The binder covers a largely helical surface of a bacterial tautomerase, where a patch of leucine, valine and glycine is bordered by acidic side chains.

Target sequence: MPHLQFEFNRSLTDSDKIEFAEDVRQLFSDVMDTGTDHISISIREYGTYNLSIGRADEPKKGIAVVNADIREGRTMEQRRTLCLGFMDLIEDRWNLPKEQMYVTLTEHKGEDFHLLERYLASWQEGEDPLAD

Starting minibinder, 78 residues: MSLVEYLERIYERVEGPYLKWLAKKLAREVRRGAPPAKIRGAMERHIRALKEAAEEGDEDAAVGYRELAGQYEARFLQ

Here is the predicted structure of the unmutated complex.
């Protein structure tokens, strides 16, 4: 049940956003061994100087900032691969070098993720989130 | 052997999640009929990653590197 957040200091086309989100969902599914249906993605666009990274070149060359809210329990190798994959996808689509990127992960306990009114139903032990 | 078949072999042979993901992603792009330029770029990234792993002592990556580099030459340099 991740929430994956991408911030760019430029405007992106609708088709790029749609295609990027599809690629990100597939990346997450491949690396984290889960389906794509419950992957939440936010894409935020800012003005040129609304983002900066201290070690990076001038912001007008482009900046991307990423945070992934994920459930605890994946390995360090899975988490590292996820971060590399985010940067690869951004670089491939927008020709932004990795030096202009910043990526963090935030792990949460599983019960800190809520879906619909689920917490009222308390349903979960052993349920496969099913179904595709 | 097709490019997809080589990529499937690399996927099964390598242990690291990154090399596995690169193989799976590229195989998916090839199956979808992605443009040659996109396939070329994805192959270059995968070959570079395999080479780096091989230089760090990953023998399975070394085999994959030689195989995929050969496929790249056959497709884009011949």

The surface runs mainly along target residues D23–V31 and E77–R93, and the binder meets it with helix 2 and part of helix 3. All structures and binding effects here are computed, not measured, and may be mistaken. Each mutant is made from and compared with the incumbent, the best design so far. All mutations are in the binder.

## Mutant 1: W21→F, R75→L

Together, W21→F and R75→L underperform the starting design in silico. W21, on helix 2, lies against target L27, D30, V31, G85, D88 and L89, whereas R75, on helix 4, makes no consistent contact. The mutant cannot be placed reliably on the target. The smaller ring is the likelier cause, but the mutations are not separated.

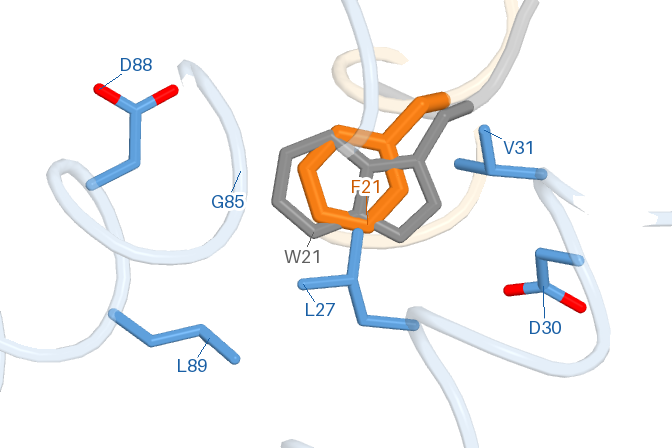
W21→F beside target L27, V31, G85 and L89, with the old side chain in gray, the new in orange and target residues in blue. Each close-up shows one of several predicted models, with close polar atoms joined by dashes; the discussion ignores those that don't recur across predictions.

## Mutant 2: W21→R

W21→R is predicted to be deleterious. Again no dependable bound arrangement emerges. A flexible, charged side chain is probably a poor substitute for a broad ring against target L27, V31 and L89.

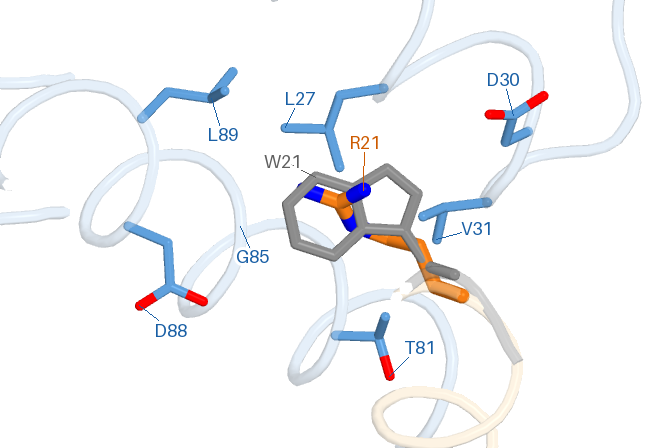
W21→R among target L27, D30, V31, D88 and L89.

## Mutant 3: K25→R

K25→R ranks better and becomes the incumbent. This helix 2 position exchanges lysine's contact with target L89 for a salt bridge to target D92. Arginine's longer reach may help it engage the acidic border.

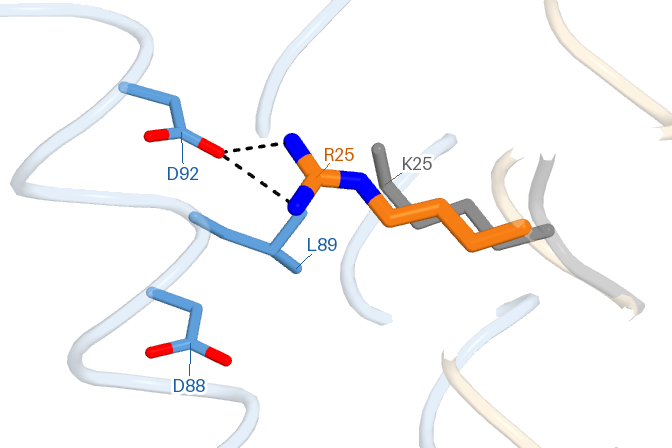
K25→R near target D88, L89 and D92.

## Mutant 4: R28→I

The R28→I mutant is expected to be a much weaker binder. R28, on helix 2, rests against target Q26 and pairs with target D30. Isoleucine cannot form that salt bridge, which may be why the mutant's placement on the target is uncertain.

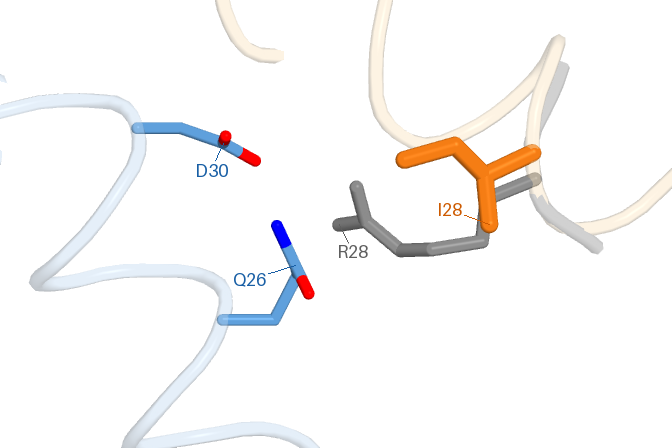
R28→I beside target Q26 and D30.

## Mutant 5: P17→L

P17→L outperforms the incumbent by a wide margin in silico and is carried forward with R25. Proline, in helix 2, touches target E77 and T81. Leucine keeps both, reaches target Q78 and forms a backbone hydrogen bond to E77, although binder Y18 loses its backbone bond to T81. The gain plausibly reflects a larger nonpolar side chain together with a backbone NH, which proline lacks.

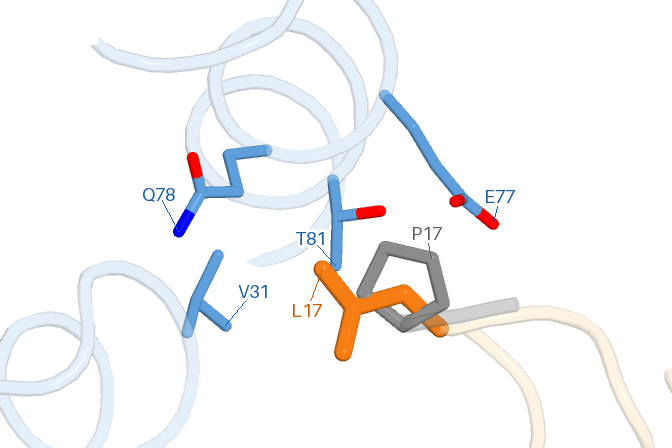
P17→L near target V31, E77, Q78 and T81.

## Mutant 6: L17→H, R45→K

Combining L17→H with R45→K ranks far worse. Histidine retains leucine's partners, and lysine, on helix 3, retains arginine's salt bridges to target D88, E91 and D92. Binder Y18 regains its backbone bond, while binder R28 loses a hydrogen bond that it makes to target Q26 in the incumbent. These modest differences do not explain so large a drop.

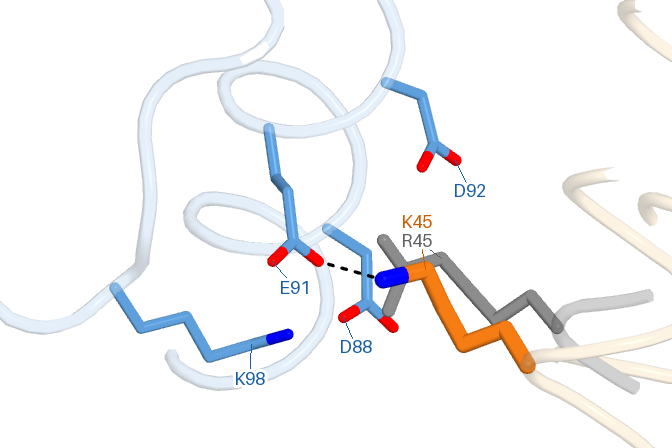
R45→K beside target D88, E91, D92 and K98.

## Mutant 7: Y18→L

Y18→L is predicted to be strongly deleterious. The tyrosine, on helix 2, lies along target T81, L84 and D88 and hydrogen-bonds to D88, whereas leucine reaches only T81. Among other shifts, binder R45 loses its salt bridge to target E91. The site appears to suit a long aromatic side chain with a polar tip.

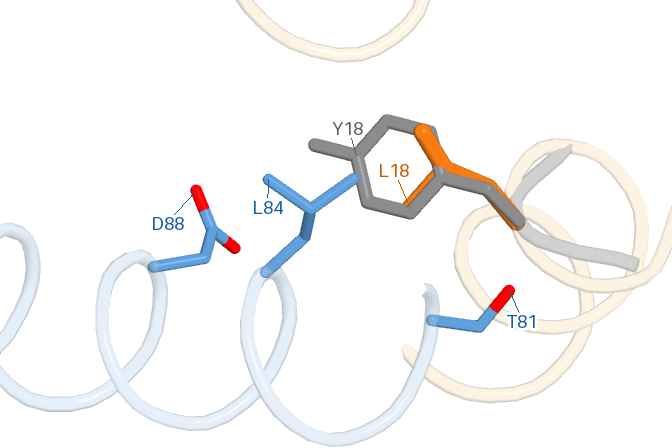
Y18→L against target T81, L84 and D88.

## Mutant 8: L22→Y

L22→Y underperforms in silico. Either residue at this helix 2 position only grazes target D88, but in the mutant binder W21 and R45 no longer fit closely against D88, and the hydrogen bond from binder R28 to target Q26 is lost. The bulkier ring may disturb its neighbors.

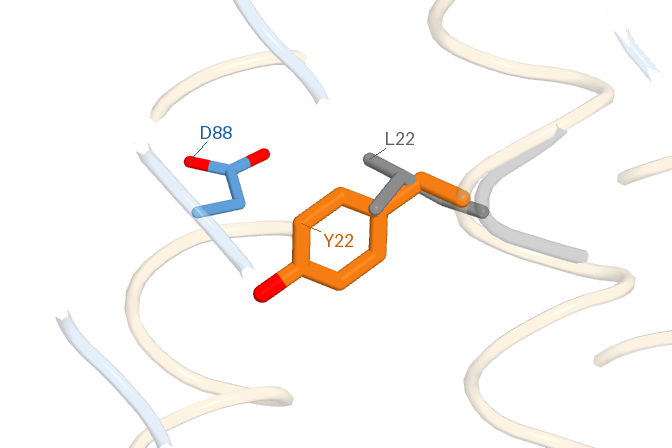
L22→Y near target D88.

## Mutant 9: K24→E, R45→A

With K24→E and R45→A, the design is expected to be a far weaker binder. On helix 2, glutamate gives up lysine's salt bridge to target D30. On helix 3, alanine forfeits those to target D88, E91 and D92. Binder R48 picks up E91, evidently without making up the difference. Both mutations remove positive charge facing acidic residues, so either could contribute.

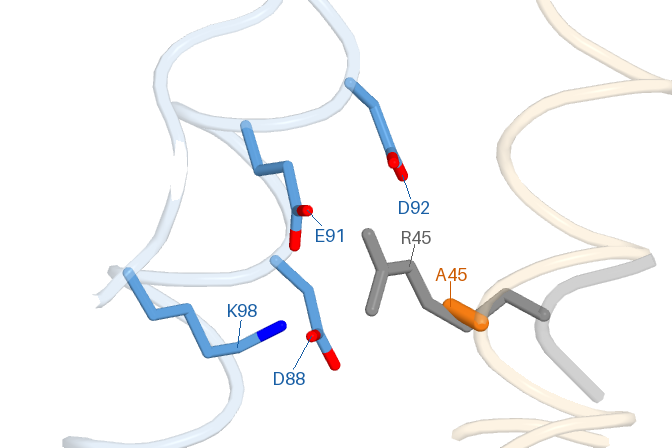
R45→A opposite target D88, E91, D92 and K98.

## Mutant 10: L17→R

L17→R ranks worse. Arginine keeps the contacts with target E77, Q78 and T81, and adds a salt bridge to target D33 and a hydrogen bond to the backbone of target V31. The added bonds do not account for the outcome. One possibility is that they fail to repay the cost of stripping water from a charged group.

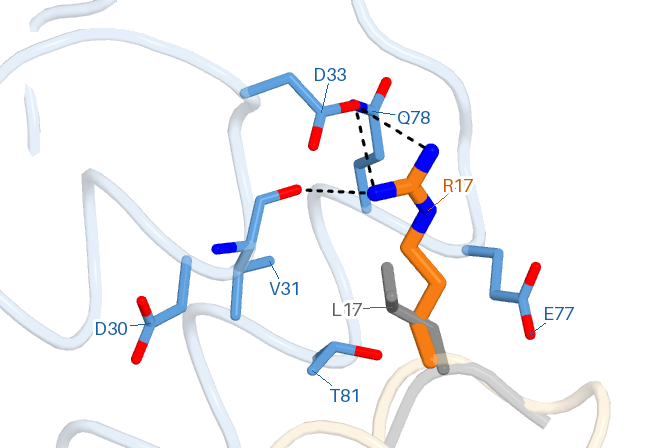
L17→R among target V31, D33, E77, Q78 and T81.

## Mutant 11: Y11→F, L17→N

The pairing of Y11→F with L17→N is predicted to be deleterious. Position 11, on helix 1, has no lasting contact with the target in either form. Asparagine keeps the backbone bond to target E77 but no longer reaches target Q78. This fits a preference for leucine's nonpolar bulk, though an effect of Y11→F cannot be excluded.

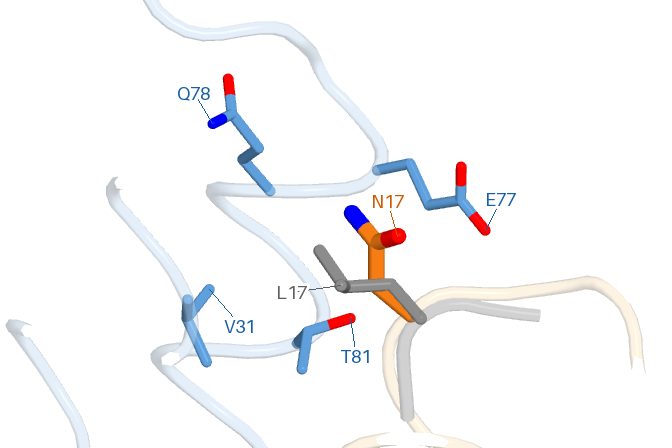
L17→N near target V31, E77, Q78 and T81.

## Mutant 12: R45→H

R45→H yields what is expected to be a weaker binder. A hydrogen bond to target D88 replaces the salt bridges to D88, E91 and D92. Shorter and mostly uncharged, histidine seems unable to span this acidic cluster.

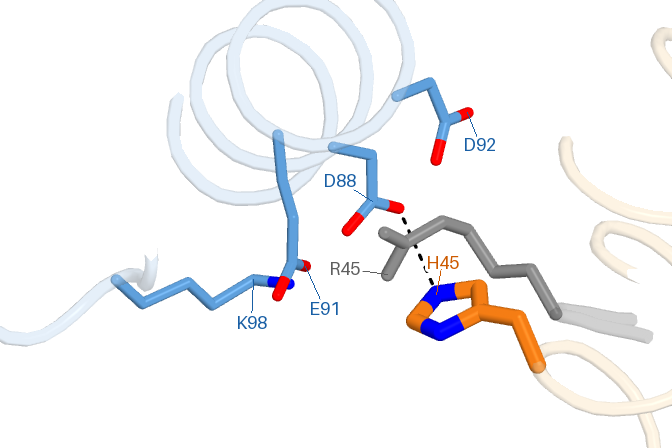
R45→H beside target D88, E91, D92 and K98.

## Mutant 13: W21→L

In silico, W21→L underperforms the incumbent. Leucine still meets target L27 and V31 and adds T81, but gives up D30, G85 and D88. Nonpolar character alone appears insufficient without tryptophan's breadth across both target segments.

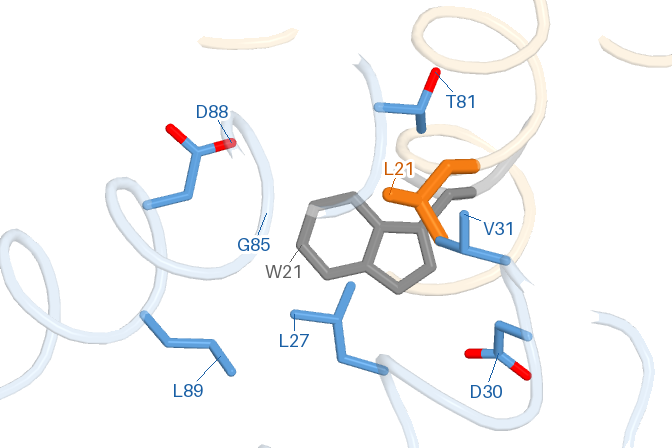
W21→L among target L27, V31, T81, G85 and D88.

## Mutant 14: W21→M, P35→S

W21→M with P35→S ranks far worse. Methionine makes the same reduced contacts as leucine, with target L27, V31 and T81. Position 35 sits in a binder loop and engages the target neither before nor after. The contacts do not explain the steeper fall, and losing the loop proline may play a part.

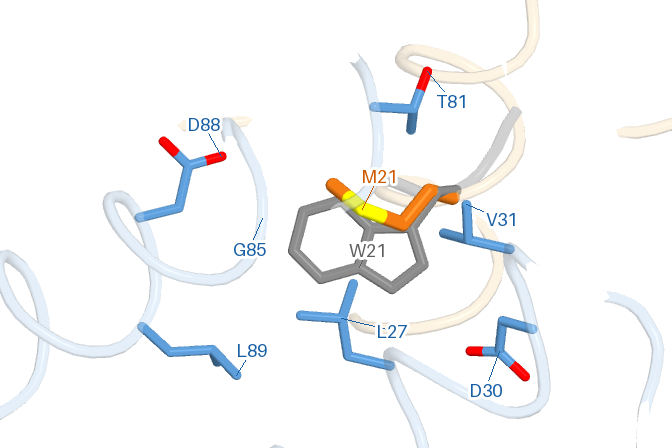
W21→M among target L27, V31, T81, G85 and D88.

## Mutant 15: R25→W, A42→L

R25→W together with A42→L is predicted to be beneficial, and both enter the incumbent. Tryptophan trades the salt bridge to target D92 for broad contact with D88, L89 and D92. On helix 3, L42 brushes D92, where alanine had no regular contact. Binder K38 now pairs with D92, while binder R45 ceases to. Wider coverage around target L89 may be the advantage, but neither mutation is tested alone.

The hydrogen bond from binder R28 to target Q26 disappears here, as in many lower-ranked mutants, so its loss is a poor guide to outcome.

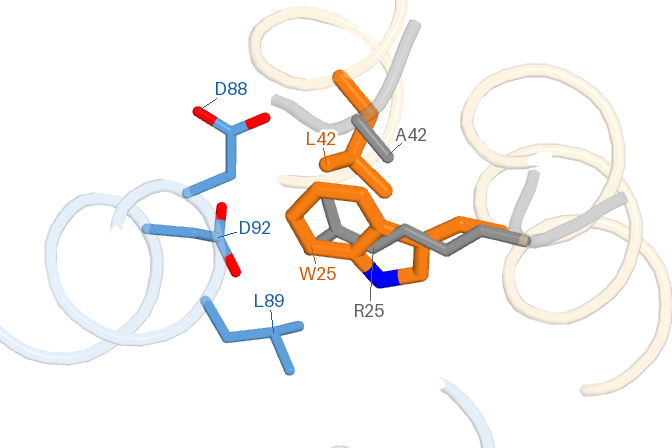
R25→W and A42→L beside target D88, L89 and D92.

## Mutant 16: W21→M, W25→K

Introducing W21→M and W25→K is expected to give a much weaker binder. Methionine again touches only target L27, V31 and T81, and lysine merely skims target L89 and D92. The salt bridge to D92 passes from binder K38 back to R45. Removing both rings probably leaves much of the nonpolar patch uncovered.

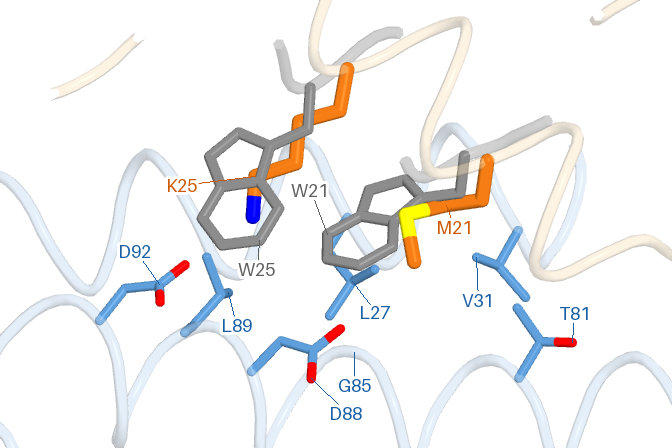
W21→M and W25→K near target L27, V31, T81, L89 and D92.

## Mutant 17: L17→Y, R28→L

L17→Y plus R28→L greatly underperforms in silico. Tyrosine preserves leucine's contacts, which now include target V31, and adds hydrogen bonds to target D33 and Q78. L28 loses the salt bridge to target D30 and scarcely reaches target Q26. The resemblance to R28→I points to position 28, although the tyrosine may also carry a cost.

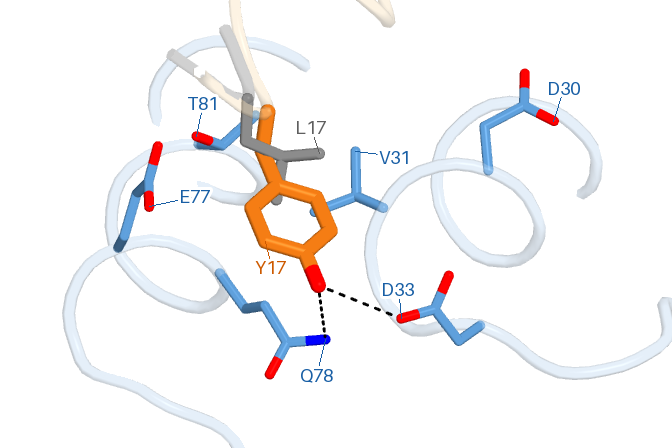
L17→Y among target V31, D33, E77, Q78 and T81.

## The best design

Mutant 15 is the best design overall. It differs from the start by P17→L, K25→W and A42→L, ranks far better, and has a confidently predicted interface.

Final sequence: MSLVEYLERIYERVEGLYLKWLAKWLAREVRRGAPPAKIRGLMERHIRALKEAAEEGDEDAAVGYRELAGQYEARFLQ

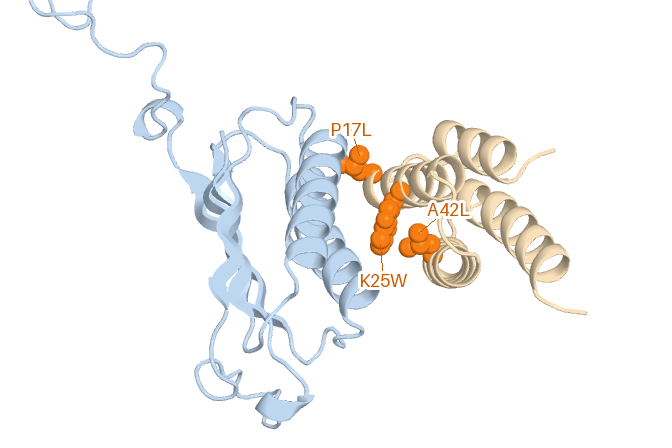
The final complex, with the target in pale blue, the binder in pale orange and side chains that differ from the start as orange spheres.

## What the target wants from a binder

The predictions favor a nonpolar and aromatic center on binder helix 2. Leucine at 17 fits against target V31, E77, Q78 and T81, with its backbone bonded to E77. Tyrosine at 18 covers target L84 and bonds to D88, and tryptophan at 21 spans both target segments. At 25, arginine is preferred to lysine, and tryptophan ranks better still when accompanied by leucine at 42.

Around this center, they favor long, positively charged side chains facing the target's acids. Binder R28 pairs with target D30, and binder R45 with target D88 and E91. Binder K24 and K38 add salt bridges to target D30 and D92, respectively, though their separate value is untested.

The predictions disfavor smaller or charged replacements for binder W21, leucine at 18, tyrosine at 22, proline or arginine at 17, and loss of positive charge at 28 or 45. Extra polar bonds are not enough to recommend a mutation, since the mutants that add them through the side chain at 17 still rank below their leucine parents.